# Designing a minibinder for 8-oxo-dGTP diphosphatase

The target is 8-oxo-dGTP diphosphatase from Rhodobacterales.

Target sequence: MNFRGAKIILFLGDDLLILRRDHTEGIPWPGYLDFPGGAREPGETGMECALRETIEEVGLDLGPEALSWELFYDGLWYFAAHLPASRVDDVVWGGEGEGWMMMSPEEFIAREDAIPHFRSVLRDYMDARDAR

Starting binder sequence: MISILIKKELAEELAKKLGEYGRVEVRPSSEGDGMVLAEVEQFDDSFREKIDEVIEEYAESYEEEEEQ

Predicted starting complex, target first:
Amino acid sequence: MNFRGAKIILFLGDDLLILRRDHTEGIPWPGYLDFPGGAREPGETGMECALRETIEEVGLDLGPEALSWELFYDGLWYFAAHLPASRVDDVVWGGEGEGWMMMSPEEFIAREDAIPHFRSVLRDYMDARDAR
Amino acid sequence: MISILIKKELAEELAKKLGEYGRVEVRPSSEGDGMVLAEVEQFDDSFREKIDEVIEEYAESYEEEEEQ
């Protein structure tokens, strides 16, 4: 497996589950808005990485069947999943970074403190979904 | 369907490599700045692992060139 990690565009209802990155000096994008996800562990596929990180960071145990859309860019696999809004009640914050929030996809795309290429990836996902 | 966000000048070569395993289309990306989306619809589910290998190996090679 020759990739660095995975991210998931995770809808709970109509809004995204978004993370706030640490403000730690020296890390990439300190304090920026981020998708759930992280670095690959040895032997993982992109899907396995996304599922594991989602459990670790926000406590949601998704099956592989929940992941529908797939994109590869710059060493990262991106996935999308849509769960009912009621799953917000199931979130268990894993403690890495500065917290989590629900945010509309339109707001995320507009935010200057969202990781720039994640805004583009989300836009491409939304366009692909609308085009069918 | 699997999408790959890649530099426009590299998309034709990637599409050729993936064409053995699926139908490949290239379209604009909202990233802009010379980036496009290569989209592959695998001919058969059994090709998925091979498609992943091509994508990951190809992108790793070009990522190294950019960072150097």

All structures and outcomes here come from computation, and none from experiment.

## Trial 1

What happens with alanine in place of Ser30 and isoleucine in place of Glu63, both in binder loops?

Predicted binding improves, and this design becomes the running best. Ala30 gives up serine's side-chain hydrogen bonds but rests against target Ser120 and Arg123, keeping its backbone bond to Asp124. Ile63 loses a salt bridge to target Arg4 but also removes a negative charge near Asp74. Either swap could account for the gain.

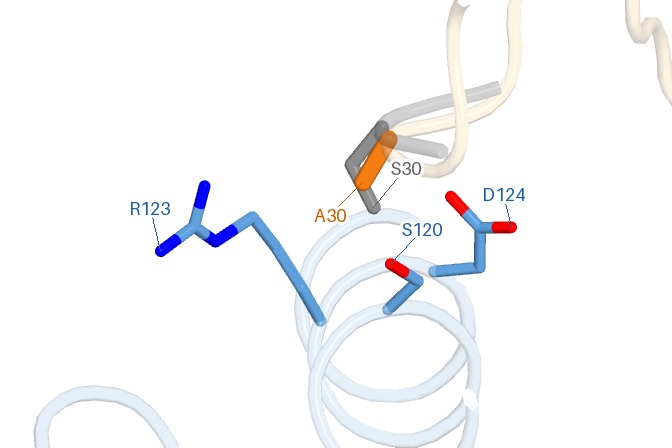
Alanine (orange) in place of Ser30 (gray), with target Ser120, Arg123 and Asp124 in blue. Each close-up shows one of several predicted models, with close polar atoms joined by dashes; the discussion ignores those that don't recur across predictions.

## Trial 2

How does the binder fare with histidine in place of loop residue Glu31, glutamine in place of Leu37 in strand 3, and proline in place of Glu56 in helix 2?

Predicted affinity falls, so the running best stands. His31 touches target Tyr73 and Ser120 but lacks glutamate's hydrogen bond, while Gln37 still meets target Asp124. Pro56 loses contact with target Met1 and the hydrogen bond to Asn2's backbone. Proline may also distort the helix.

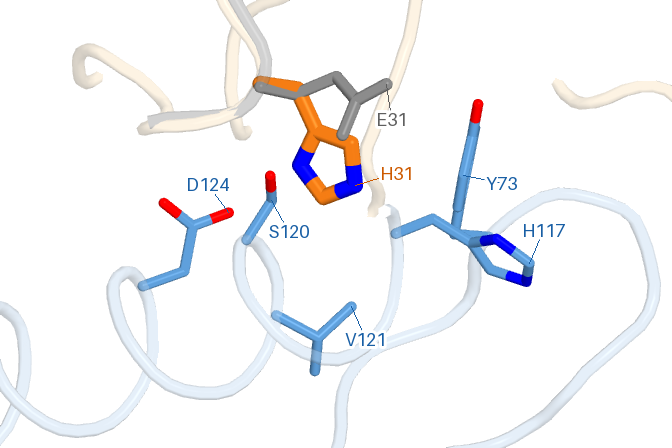
Histidine in place of Glu31, near target Tyr73, His117 and Ser120.

## Trial 3

What follows from phenylalanine in place of Leu5 in binder strand 1 and isoleucine in place of Leu37?

Computed binding goes down sharply, and both swaps are dropped. Phe5 keeps its backbone bond to target Phe72 and adds contact with Leu71, but Ile37 only grazes target Asp124. Binder Ser29 loses its hydrogen bond to that aspartate, and Ala30 its packing, suggesting that the new shapes displace their loop.

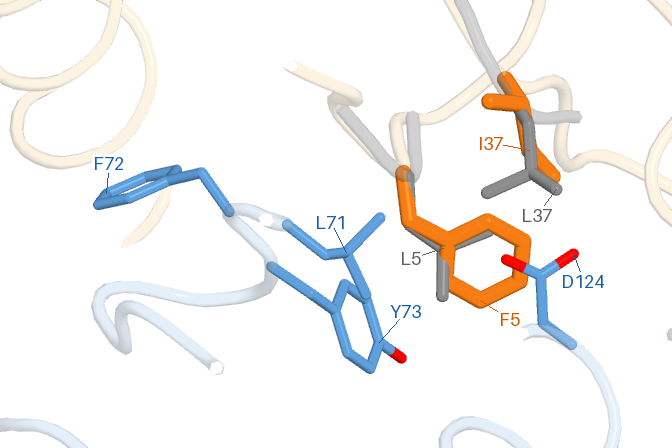
Phenylalanine in place of Leu5 and isoleucine in place of Leu37, with target Leu71, Phe72, Tyr73 and Asp124.

## Trial 4

What if the binder has isoleucine in place of Leu5 and leucine in place of Glu31?

Predicted affinity rises, and both swaps carry forward. Ile5 preserves the backbone pairing and touches target Leu71 as well as Tyr73. Leu31 trades a hydrogen bond to target Ser120 for packing across Tyr73, His117 and Ser120. A nonpolar side chain plausibly suits those rings better than a charged one.

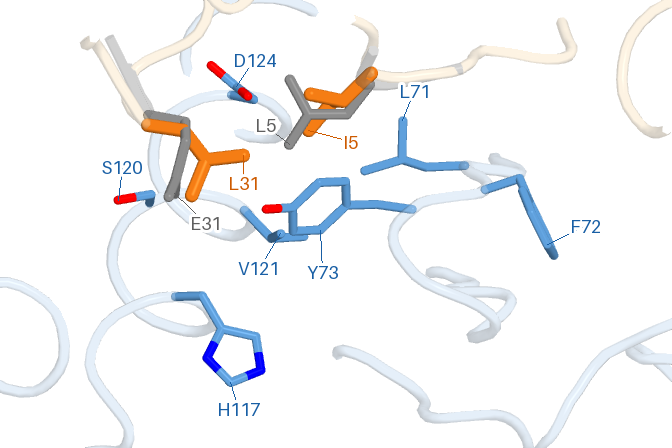
Isoleucine in place of Leu5 and leucine in place of Glu31, with target Leu71, Tyr73, His117 and Ser120.

## Trial 5

What comes of histidine in place of Lys7 in binder strand 1 and serine in place of Gly19 in helix 1?

Predicted binding is reduced, and neither is kept. These positions have no lasting contact with the target before or after, so the interface offers no explanation.

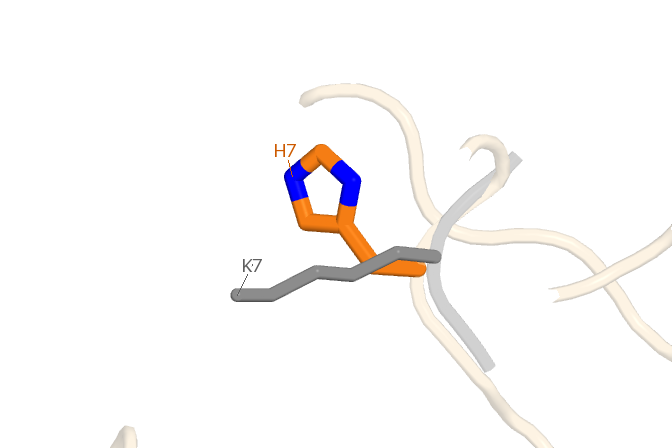
Histidine in place of Lys7, with no target residue near enough to draw.

## Trial 6

How does the binder respond to threonine in place of Ile2 in strand 1 and proline in place of Arg48 in helix 2?

Predicted affinity falls steeply, leaving the running best as it is. Thr2 stays against target Trp77 and adds a hydrogen bond to Glu70, but Pro48 loses the salt bridge to that glutamate. The missing charge pair, or proline's strain on the helix, may outweigh the new bond.

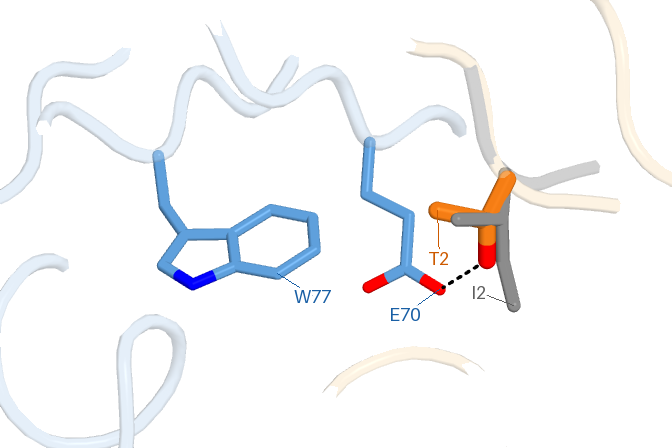
Threonine in place of Ile2, beside target Glu70 and Trp77.

## Trial 7

What about leucine in place of Ile5, phenylalanine in place of Leu14 in helix 1, and serine in place of Ala30?

Computed binding goes down, and all three are set aside. Binder Leu5 makes the same contacts as isoleucine, Ser30 adds a hydrogen bond to target Asp124, and position 14 stays off the interface. The contacts do not explain the decline, but an extra hydrogen bond evidently guarantees no gain.

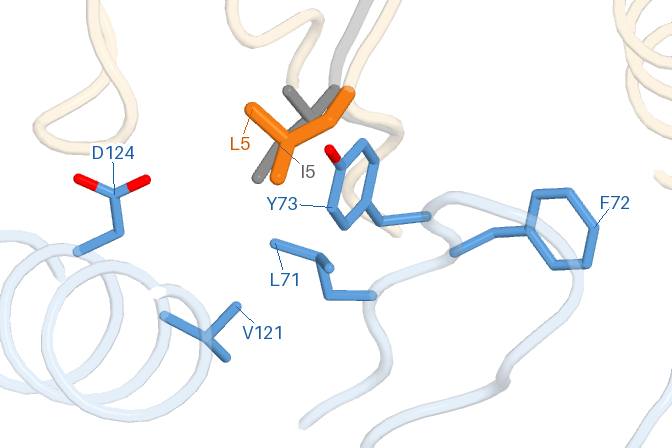
Leucine in place of Ile5, with target Leu71, Phe72 and Tyr73.

## Trial 8

What happens with tyrosine in place of Leu31 and isoleucine in place of Met35 in binder strand 3?

Predicted binding is greatly reduced, so the running best stays. There, Leu31 nestles against target Tyr73, His117 and Ser120, while binder Met35 just brushes the tyrosine. The variant cannot be placed reliably on the target, leaving its contacts unknown. Crowding by the larger ring is only one possibility.

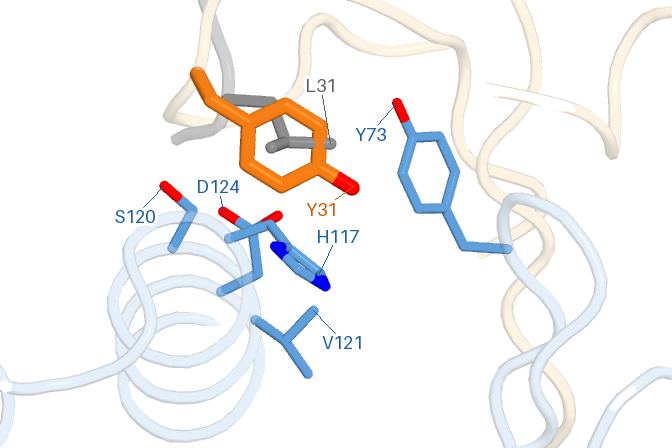
Tyrosine in place of Leu31, with target Tyr73, His117 and Ser120.

## Trial 9

What is the effect of alanine in place of Arg48 and aspartate in place of Glu56, both in binder helix 2?

Computed binding goes far down, and the pair is discarded. Ala48 cannot form the salt bridge to target Glu70, whereas Asp56 retains contact with target Met1 and the bond to Asn2's backbone. The lost bridge therefore seems the likelier cause.

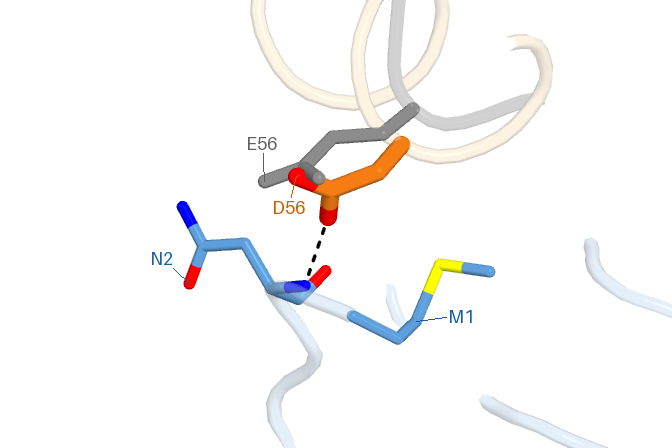
Aspartate in place of Glu56, beside target Met1 and Asn2.

## Trial 10

At the binder's two ends, what do glutamine in place of Met1 and lysine in place of Glu66 do?

Predicted affinity falls, and neither carries forward. The binder's methionine makes a backbone hydrogen bond with target Glu70 and leans on Arg132, while glutamine merely skims Glu70. Position 66 has no stable partner either way, which points tentatively to the first swap.

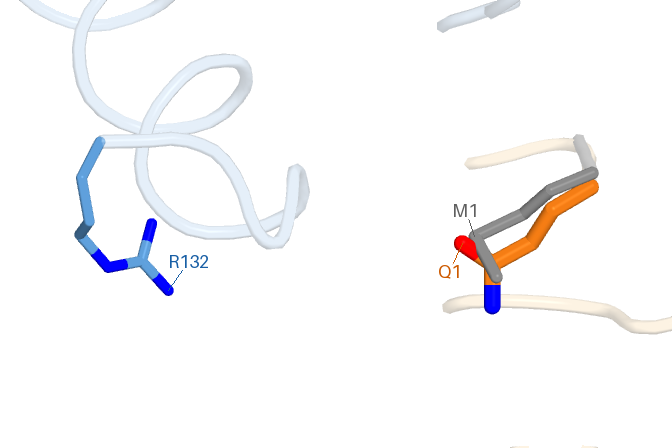
Glutamine in place of binder Met1, near target Arg132.

## Trial 11

What results from valine in place of Ala11 and arginine in place of Lys16, both in binder helix 1, with valine in place of Leu37?

Computed binding goes up, giving a new running best. Neither helix position engages the target, while position 37 shifts from target Leu71 to Asp124. Binder Ile4 now meets target Phe72, and binder Asp52 and Ile55 move from target Met1 to Trp77. The smaller Val37 may let the binder settle better, though the same moves accompany a decline in trial 10.

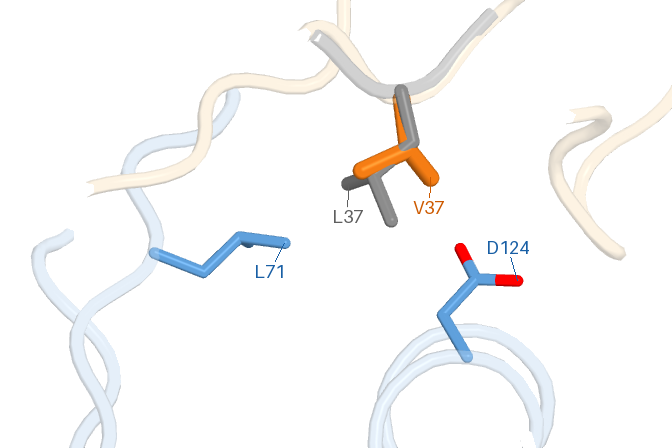
Valine in place of Leu37, with target Leu71 and Asp124.

## Trial 12

How does the binder fare with valine in place of Arg27 in strand 2 and lysine in place of Arg48?

Predicted binding is essentially unchanged, and the running best is retained. Val27 loses only a glancing contact with target Ala131. Lys48 maintains the salt bridge to target Glu70, suggesting that either long, positive side chain serves here.

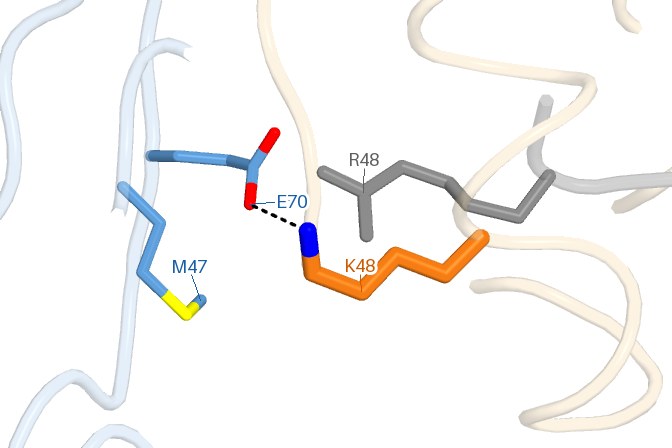
Lysine in place of Arg48, near target Met47 and Glu70.

## Trial 13

What if the binder carries alanine in place of Val37 and tyrosine in place of Arg48?

Predicted affinity falls a long way, and both are dropped. Ala37 no longer reaches target Asp124, and uncharged Tyr48 has only faint contact with target Glu70. This fits a need for positive charge at 48, though lost packing at 37 may contribute.

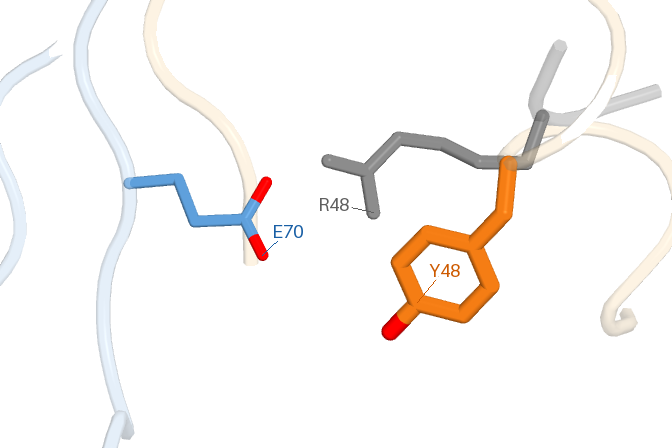
Tyrosine in place of Arg48, beside target Glu70.

## Trial 14

What follows from isoleucine in place of Arg27 and aspartate in place of Glu56?

Predicted binding is reduced, so the running best holds. Its Glu56 hydrogen-bonds to target Asn2 and Trp77 and lies against Phe3 and Phe72, whereas Asp56 touches only target Met1. Ile27 gives up just a marginal contact with target Ala131. Aspartate, one carbon shorter, probably lacks the reach for glutamate's network.

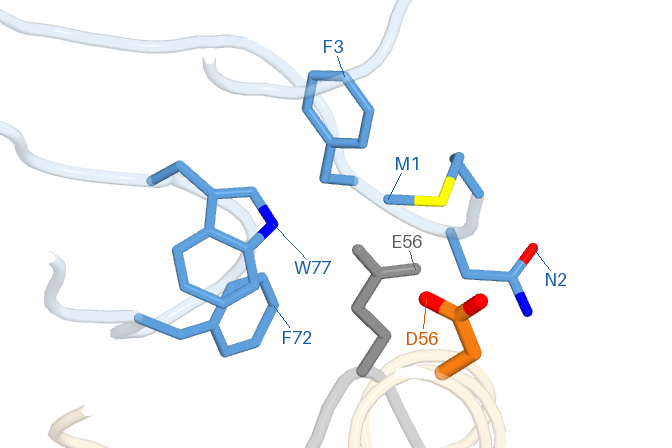
Aspartate in place of Glu56, with target Met1, Asn2, Phe3, Phe72 and Trp77.

## Trial 15

What comes of methionine in place of Leu31, serine in place of Asp52 in binder helix 2, and glycine in place of Ala59 in the following loop?

Computed binding stays about level, and none is adopted. Met31 covers target Tyr73, His117 and Ser120 as leucine does, consistent with a site that accepts flexible nonpolar chains. Ser52 still meets target Trp77, while Gly59 retains little of alanine's contact with target Phe72.

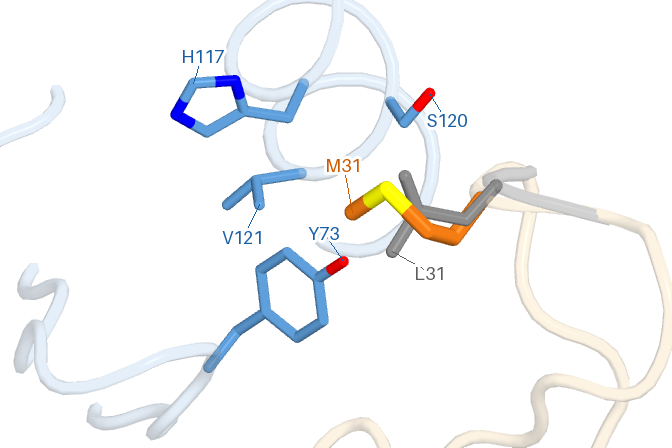
Methionine in place of Leu31, with target Tyr73, His117 and Ser120.

## Trial 16

How does the binder respond to glutamine in place of Glu39 in strand 3 and threonine in place of Ile55 in helix 2?

Predicted affinity falls sharply, and neither is kept. Gln39 loses only a light touch on target Ala128. Ile55 sits against the rings of target Phe72 and Trp77, and the smaller, polar threonine holds neither. Losing this hydrophobic packing is probably the main cost.

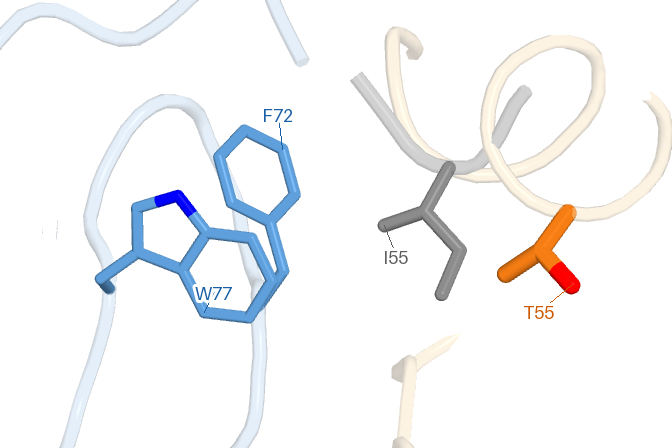
Threonine in place of Ile55, beside target Phe72 and Trp77.

## Trial 17

What happens with isoleucine in place of Asp52 and glycine in place of Ala59?

Predicted binding improves, and both join the running best. Binder Ile52 offers target Trp77 a hydrocarbon surface instead of a charge. Gly59 exchanges contact with target Phe72 for a backbone hydrogen bond to Gly75. Since trial 15 includes the glycine without a gain, isoleucine or the combination may be responsible.

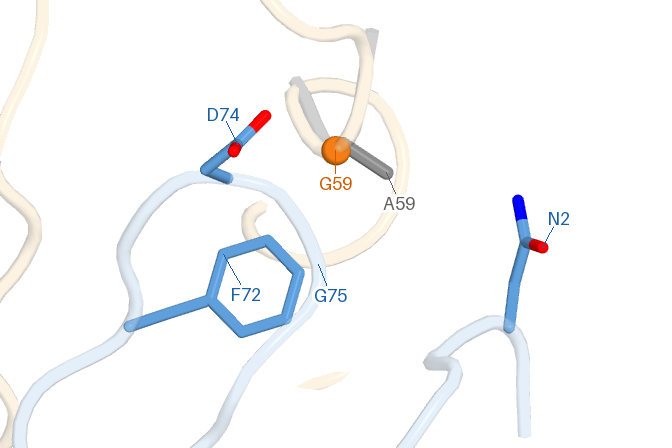
Glycine in place of Ala59, with target Asn2, Phe72, Asp74 and Gly75.

## Trial 18

What is the effect of proline in place of Asp45 and isoleucine in place of Val54, both in binder helix 2?

Predicted affinity stays about the same, and the running best stands. Neither position has a steady target partner before or after, which may be why the swaps are tolerated.

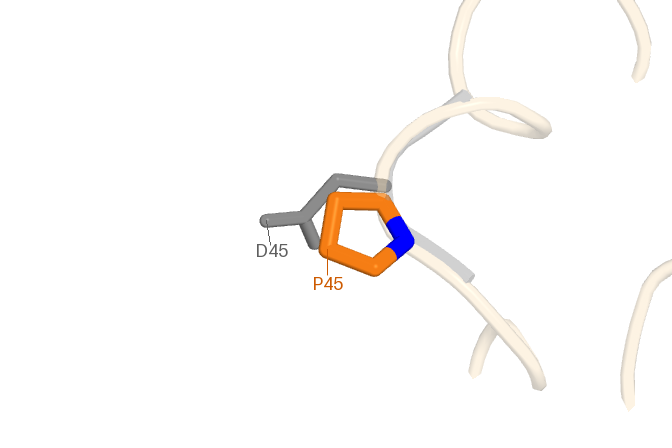
Proline in place of Asp45, with no target residue near enough to draw.

## The overall best

The design from trial 17 is the best overall, with predicted binding greatly improved over the start. It combines the swaps of trials 1, 4, 11 and 17.

Final binder sequence: MISIIIKKELVEELARKLGEYGRVEVRPSALGDGMVVAEVEQFDDSFREKIIEVIEEYGESYIEEEEQ

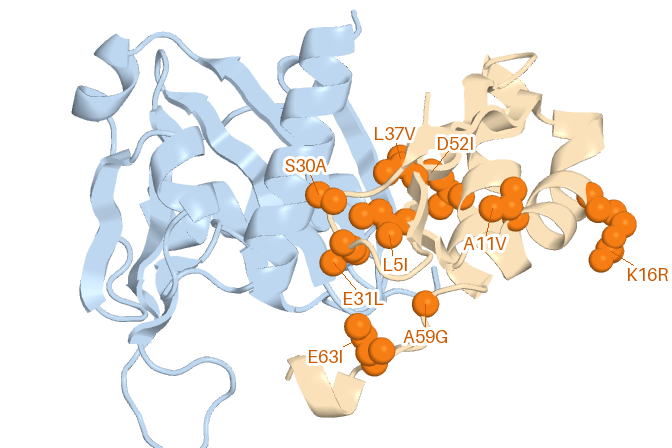
The final complex, with the target pale blue, the binder pale orange and side chains that differ from the start as orange spheres.

## What this target wants from a binder

The predictions favor a binder strand that pairs its backbone with target Glu70 and Phe72, here through Ser3 and Ile5. Because swaps come in groups, individual side-chain preferences are inferences.

On binder helix 2, they favor arginine or lysine at 48 for target Glu70, isoleucine at 52 and 55 for the target's Phe72 and Trp77 patch, and glutamate at 56 to reach target Asn2 and Trp77. Glycine at 59 can add a backbone bond to target Gly75.

Facing the target's helix from His117 to Asp124, they favor alanine at binder position 30, valine at 37, and leucine or methionine at 31, which also covers target Tyr73.

They weigh against removing the positive charge at 48, a small polar residue at 55, aspartate or proline at 56, and aromatic rings at 5 or 31.